Sequence changes in a minibinder against a DUF995 domain-containing protein

The target was a DUF995 domain-containing protein from Antarcticirhabdus aurantiaca.

Target sequence: MSFAGYLAGLSLLASTLLSASAWSAQLPNLSRAVDPAEIRQIYAGRTWAWKERPTGIYFAPSGALQAYENAPDERVGSGSWRVDDKGRLCVDIRWQRIAGGVSRHRSCWSHRRVGSVIWKQHDDRSEWYSVFGGSREAGRVSVGNRISPVIERALERR

Starting binder sequence: NLMEILIIFAILALEELIKKTQKKIDEVKKILKSVLKASEDPNGDEDGKITPEEKQEFEKVIKKYEEIKEHFEEQKEKLEKLLQ

Co-folded model of the target and the binder:
Amino acid sequence: MSFAGYLAGLSLLASTLLSASAWSAQLPNLSRAVDPAEIRQIYAGRTWAWKERPTGIYFAPSGALQAYENAPDERVGSGSWRVDDKGRLCVDIRWQRIAGGVSRHRSCWSHRRVGSVIWKQHDDRSEWYSVFGGSREAGRVSVGNRISPVIERALERR
Amino acid sequence: NLMEILIIFAILALEELIKKTQKKIDEVKKILKSVLKASEDPNGDEDGKITPEEKQEFEKVIKKYEEIKEHFEEQKEKLEKLLQ
Repeated sequence: MSFAGYLAGLSLLASTLLSASAWSAQLPNLSRAVDPAEIRQIYAGRTWAWKERPTGIYFAPSGALQAYENAPDERVGSGSWRVDDKGRLCVDIRWQRIAGGVSRHRSCWSHRRVGSVIWKQHDDRSEWYSVFGGSREAGRVSVGNRISPVIERALERR
Repeated sequence: NLMEILIIFAILALEELIKKTQKKIDEVKKILKSVLKASEDPNGDEDGKITPEEKQEFEKVIKKYEEIKEHFEEQKEKLEKLLQ
């Protein structure tokens, strides 16, 4: 290999590596798992409504929860929530039906960011749902405990 | 020789970047396919329906990953020509 050929090869190698490094820096920003701390910030101190209000879950910052479901069997719930090191939100709810009876419910959701949108998937299902993408998901999460007043009224009706 | 060894290592690194990028493409396409299928369900929740803006976000991400993969493939081809 001539000295000029050696320098040309070294220059191309260096520019190729610099270019590849710049392009590879984009990979984590386009889609990634969501950090557990970010997921806690989405839910802590907030009420999530998965159906028509007043059905929902309040996620206390302490890791406690309160829940209410109005149909088909009106019930009040209490329990705990956590986010694991994989960014999975898990809830453990002890339900008490207003008409009588107790049950327990455990569920987890995985989270993934794609672009600017966070998606969630229930462990037992294949469907993904937007958490903060689009206007509809923004309306399902509200600040504060929207569940305690509903529980109080439901227990008065007993 | 040393130069050829360095070029071979760079080619191998680019192959790993291409594989990693393709894996990202496949993961995002799988999520999009799931969301589109859920949006077709007439009995599904309204919050399970994808918006045009959300679909554009998926398409932009997929397109950008494909551009990155093509760039790595072009760089790999340039280095392979140096070994001839």

Every structure and binding outcome described here was computed, and none was measured.

1. K49→E changed a binder loop residue whose backbone hydrogen-bonded to target R136. It was a predicted loss for binding, and the starting design remained the parent sequence. E49 kept the backbone bond, so the contacts did not explain the result. Extra negative charge may have suited this already acidic binder loop poorly.

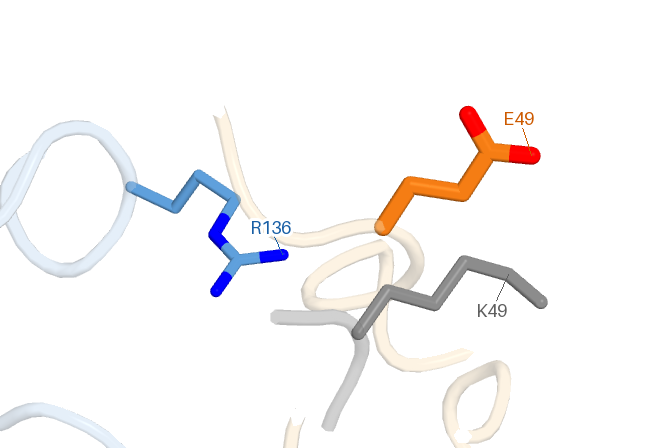
K49→E beside target R136, with the old side chain in gray, the new one in orange and target residues in blue. Only one of the repeated predictions is pictured each time, with dashes for its possible hydrogen bonds; only those that persist from model to model count as bonds in the text.

2. D47→Y replaced a loop aspartate that lay against target R140 and formed a salt bridge with it. Against the target, the change made for a worse predicted binder and was dropped. Y47 could not be placed reliably. Losing the charge pair or adding a bulky ring could have been responsible.

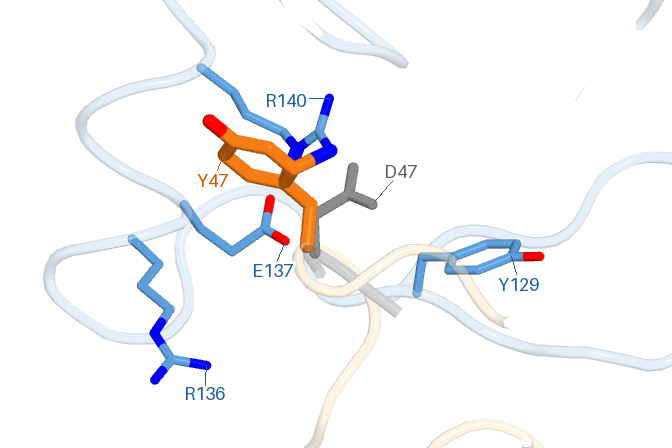
D47→Y with target Y129, R136, E137 and R140.

3. K24→I altered a lysine in the binder's first helix that hydrogen-bonded to the backbone of target S31 and sat near the like-charged target R112. The predicted outcome was essentially no change in affinity, and the parent sequence stayed. I24 made no lasting target contact. Relief of the repulsion may have offset the lost bond, or neither mattered much.

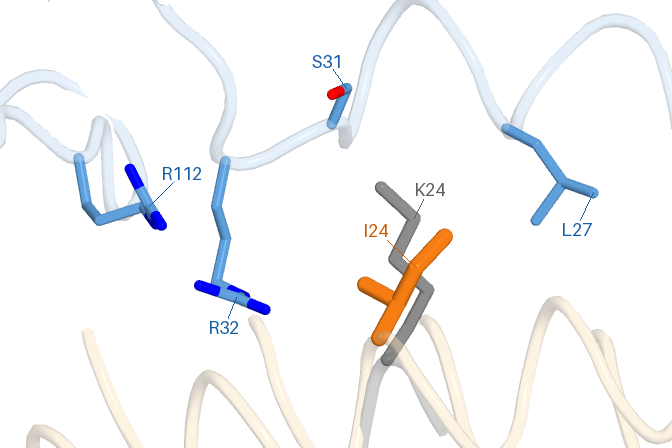
K24→I with target L27, S31, R32 and R112.

4. M3→L + I31→M + V35→A changed the first helix. M3 had touched target Y6 and L10, I31 target R112 and W128, and V35 target W119 and W128. The variant showed greatly improved predicted binding and became the parent sequence. L3 additionally reached target M1 and G9, M31 added target V114 and W119, and A35 rested on W119. A long, flexible side chain at 31 and a small one at 35 may have fitted the tryptophans better, but this variant could not apportion the credit.

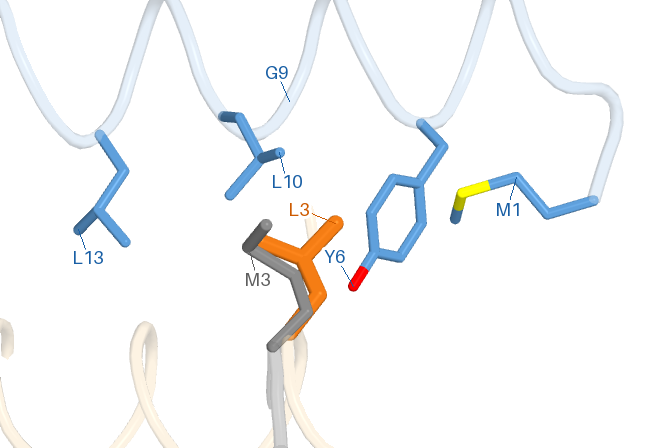
M3→L with target M1, Y6, G9, L10 and L13.

5. S34→N replaced a first-helix serine that had been modelled hydrogen-bonding to the backbone of target S126 and W128. It was likely an improvement and was carried into the parent sequence. N34 simply lay against S126, but binder K37 gained a hydrogen bond to that serine, and binder D41 a salt bridge to target R125. The benefit may have come indirectly through these neighbours, although binder E27 lost its salt bridge to target R112.

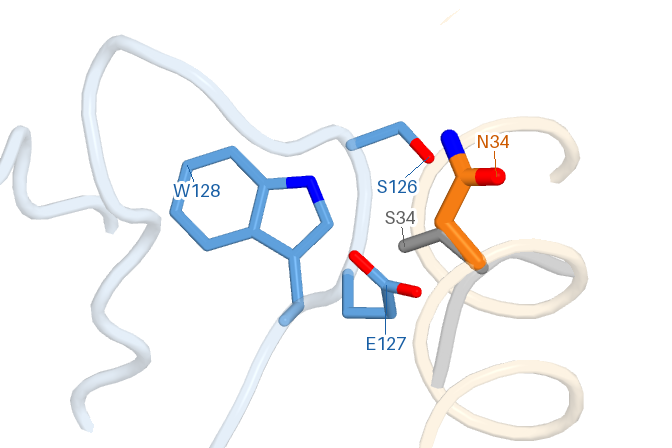
S34→N with target S126, E127 and W128.

6. A35→V + Y65→R + E67→F spanned both helices. A35 had grazed target W119 and W128, and E67 target W23. Y65 had packed against target L27 and L30 and hydrogen-bonded to L27 and S31. The model expected binding to fall sharply, and the variant was discarded. V35 pressed on both its tryptophans and F67 on W23, while R65 kept only L30 and brought positive charge near target R112. Repulsion, lost tyrosine contacts or crowding at 35 could each have contributed.

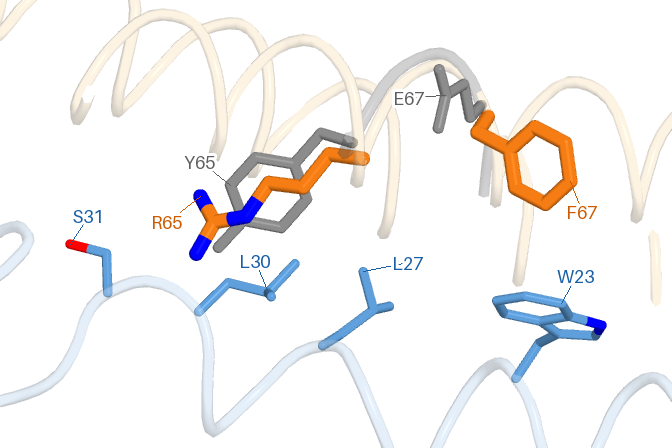
Y65→R and E67→F with target W23, L27, L30 and S31.

7. K24→E + E27→L + E54→M changed two first-helix residues near target R112, one like-charged and one scarcely touching it, and a second-helix glutamate resting on target W119. The set was a predicted loss for binding and was not kept. E24 formed a salt bridge with R112, L27 packed against that arginine, and M54 touched W119 and target S130. However, the bonds from binder K37 to target S126 and binder D41 to target R125 disappeared, which may have outweighed those gains.

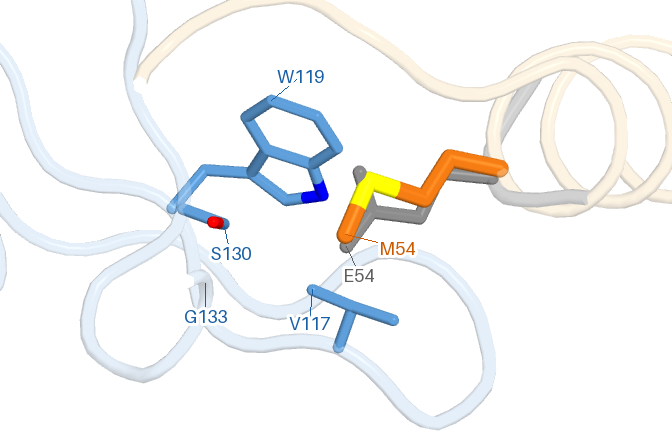
E54→M with target V117, W119, S130 and G133.

8. L3→M restored the starting residue where leucine had packed against target M1, Y6, G9 and L10. This made for a worse predicted binder, so L3 stayed. M3 touched the same residues, leaving the difference unexplained by its contacts. Leucine's branched, less flexible shape may have fitted this hydrophobic patch better. The reversal suggested that L3 had supplied part of the gain in variant 4.

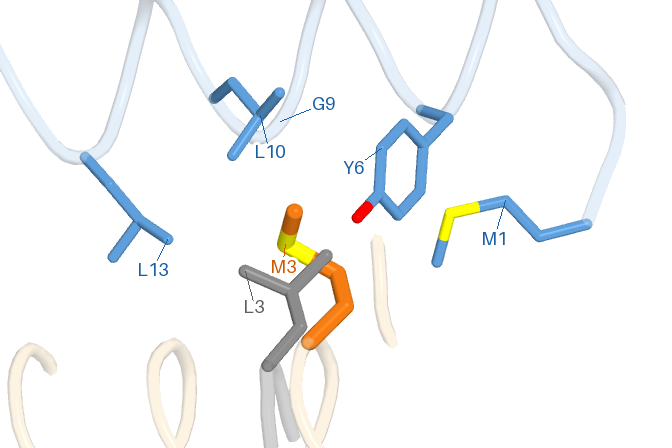
L3→M with target M1, Y6, G9, L10 and L13.

9. A35→V, on its own, enlarged the alanine that only brushed target W119 and W128. The predicted outcome was a large loss of affinity, and A35 was retained. V35 packed against both rings, but the binder loop lost the contact from D45 to target Y129 and the backbone bond from G48 to target S130. Valine, which branches close to the backbone, probably wedged the surfaces apart. This change alone could have accounted for the loss in variant 6.

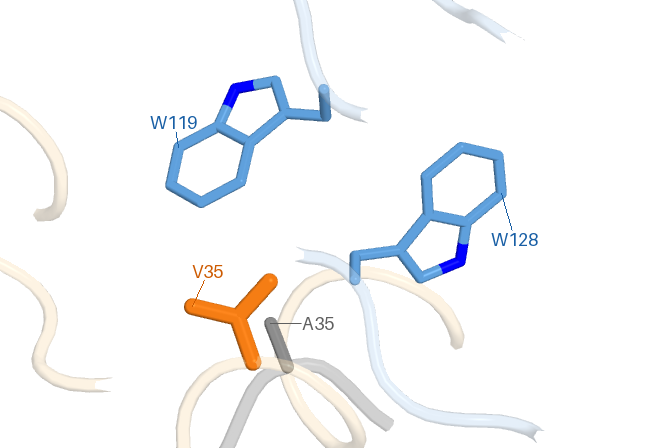
A35→V with target W119 and W128.

10. A35→M put a longer, unbranched side chain in place of the same lightly touching alanine. The variant showed reduced predicted binding and was set aside. M35 packed against target W119 and W128, while binder K37, A38 and D41 lost contacts with target S126, Y129 and R125, respectively. The site apparently had little spare room, with flexible methionine accommodated more easily than valine.

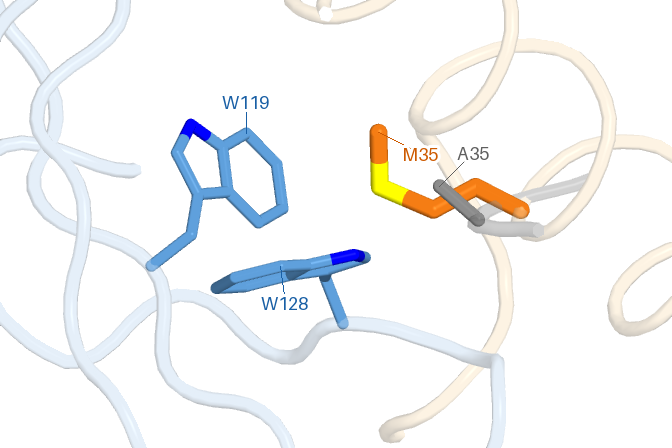
A35→M with target W119 and W128.

11. E54→V replaced the second-helix glutamate lying against target W119. It was likely a major setback, and the parent sequence stood. V54 kept W119 and added target V117, so its contacts offered no clear explanation. Valine's poor helix propensity may have mattered. Like methionine in variant 7, it also removed a negative charge facing a target region rich in arginines.

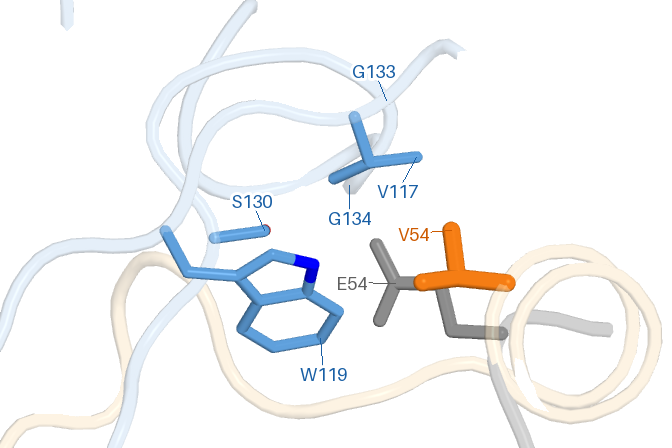
E54→V with target V117, W119, S130, G133 and G134.

12. D47→F + G48→V + K49→S rewrote part of the binder loop. D47 had touched target R140 and bonded through its backbone to target G134 and R136. G48 had made a backbone hydrogen bond with target S130, and K49 had lain against target Y129. The model expected binding to fall, and the changes were dropped. F47 packed on R136, V48 moved onto Y129, and S49 had no consistent partner. The loss of those backbone bonds suggested that the loop had changed shape.

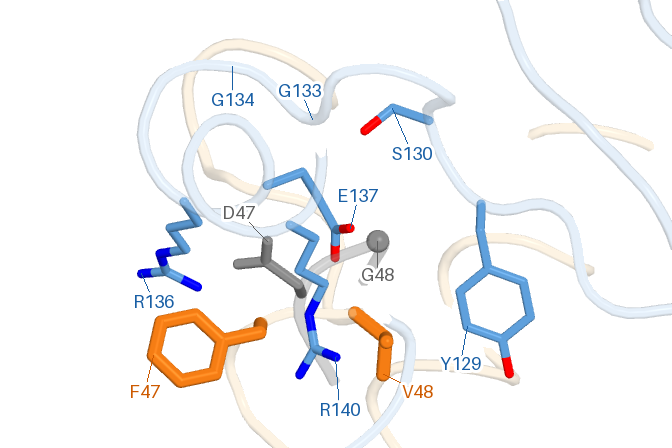
D47→F and G48→V with target Y129, S130, G133, G134, R136, E137 and R140.

13. E46→K + G48→A + V61→M combined loop and second-helix changes. The backbones of E46 and G48 had bonded to target R136 and S130, respectively, and V61 had packed against target L30 and V114. The combination was a large predicted loss for binding and was rejected. K46 lost steady contact, A48 traded its bond for packing on target Y129, and M61 kept the same partners. Binder E57 also came away from target S116. Charge reversal near R136, a stiffer loop or bulk at 61 were all plausible causes.

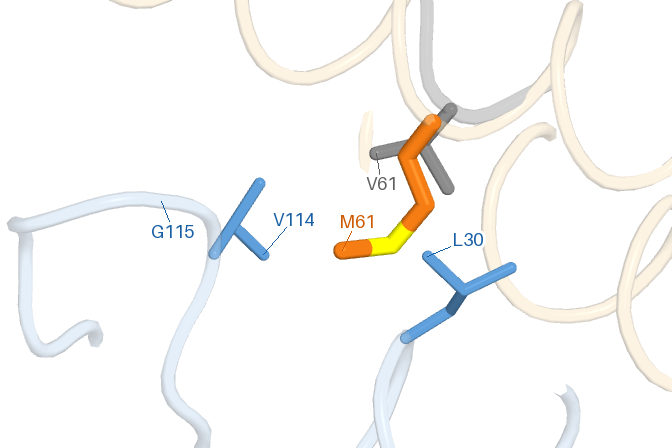
V61→M with target L30, V114 and G115.

14. L6→Q made a first-helix residue polar where it packed against target L13. The predicted binder was about as good as before, and the parent sequence was kept. Q6 still touched L13, while binder L14 and L17 picked up target W23 and binder L3 lost target L10. Glutamine's methylene groups may have supplied enough packing, helped by a shift in pose.

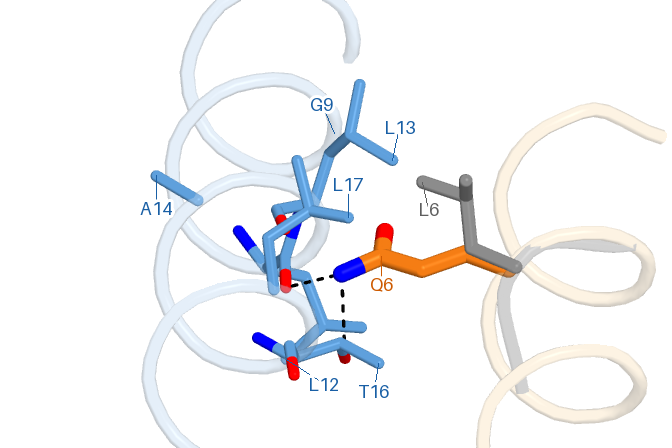
L6→Q, with the old binder laid onto the new pose, beside target G9, L12, L13, A14, T16 and L17.

15. I50→L + V61→T + Y65→L changed a loop residue resting on target W119 and two second-helix residues. V61 had touched target L30 and V114, and Y65 target L27, L30 and S31. The predicted outcome was a loss of affinity, so none was adopted. L50 and T61 kept their partners, but L65 held only L30 and lacked the tyrosine's hydrogen bonds. That was a plausible cause, though it was not separated from the other changes or from the lost bond between binder G48 and target S130.

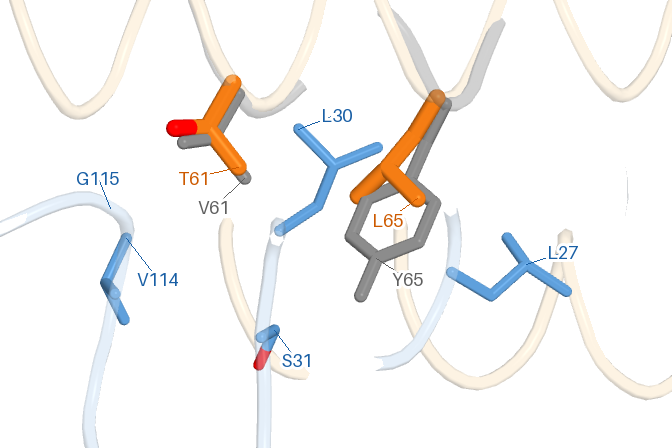
V61→T and Y65→L with target L27, L30, S31, V114 and G115.

16. L3→E + N34→S + G48→N altered the leucine on target M1, Y6, G9 and L10, the asparagine on target S126, and the loop glycine bonded to target S130. The variant showed greatly reduced predicted binding and was discarded. E3 kept only M1 and Y6, S34 made glancing contacts, and N48 exchanged its backbone bond for packing on target Y129. Charge on a hydrophobic patch, reversal of the helpful change at 34 and loss of the glycine could all have contributed.

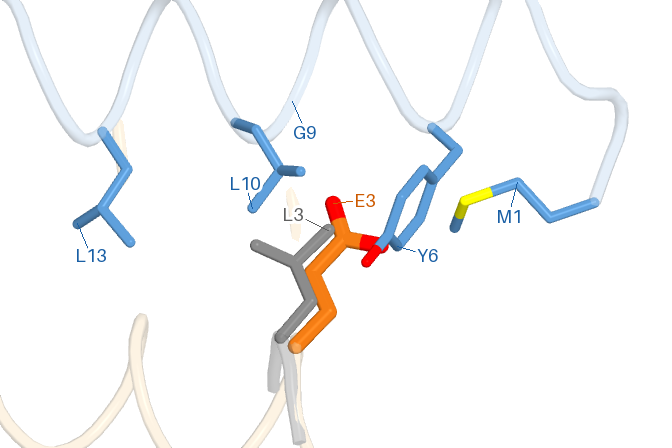
L3→E with target M1, Y6, G9, L10 and L13.

17. T21→V swapped a hydroxyl for a methyl group on a first-helix residue touching target L27. It was likely a wash, and the parent sequence was unchanged. V21 also packed against L27, suggesting that the similar shape mattered more than polarity.

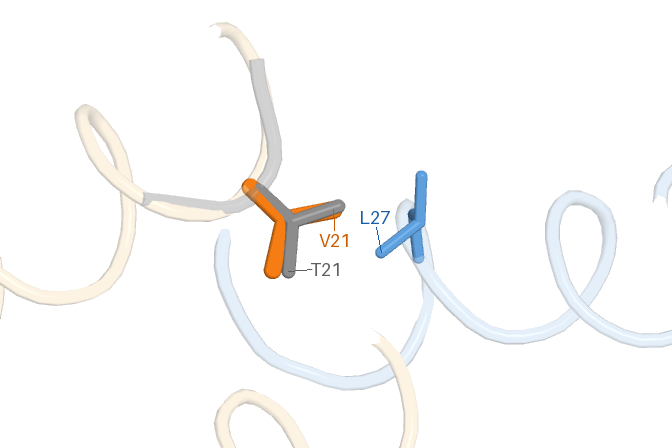
T21→V with target L27.

The best design overall was variant 5, carrying M3→L + I31→M + S34→N + V35→A. Its interface was modelled with confidence, and its predicted binding was far better than that of the starting design.

Final binder sequence: NLLEILIIFAILALEELIKKTQKKIDEVKKMLKNALKASEDPNGDEDGKITPEEKQEFEKVIKKYEEIKEHFEEQKEKLEKLLQ

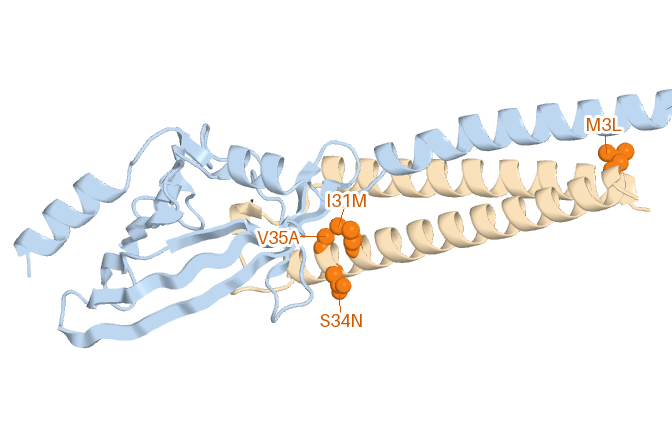
The whole final complex, with the target in pale blue, the binder in pale orange and side chains that differ from the start as orange spheres.

The predictions favored a binder that covered the target's hydrophobic N-terminal helical region and fitted closely around target V114, W119 and W128. At binder position 3, leucine was preferred to methionine. Position 35 called for a small alanine, and asparagine outperformed serine at 34. M31 bridged the target's tryptophans, though its contribution was never isolated. Binder F58, I68, F72, L79 and L82 supplied further hydrophobic packing but were not varied.

The predictions also favored keeping binder E54 beside target W119, and D47 and K49 in the loop facing target Y129, R136 and R140. Flexible G48 and aromatic, hydrogen-bonding Y65 appeared worth preserving, although both were replaced only in combinations. Binder positions 6, 21 and 24 tolerated the single changes tried. The changes to avoid were added bulk at 35, valine at 54, an aromatic ring at 47, glutamate at 49 and, less certainly, charge at 3 or replacements that cost the loop its backbone hydrogen bonds.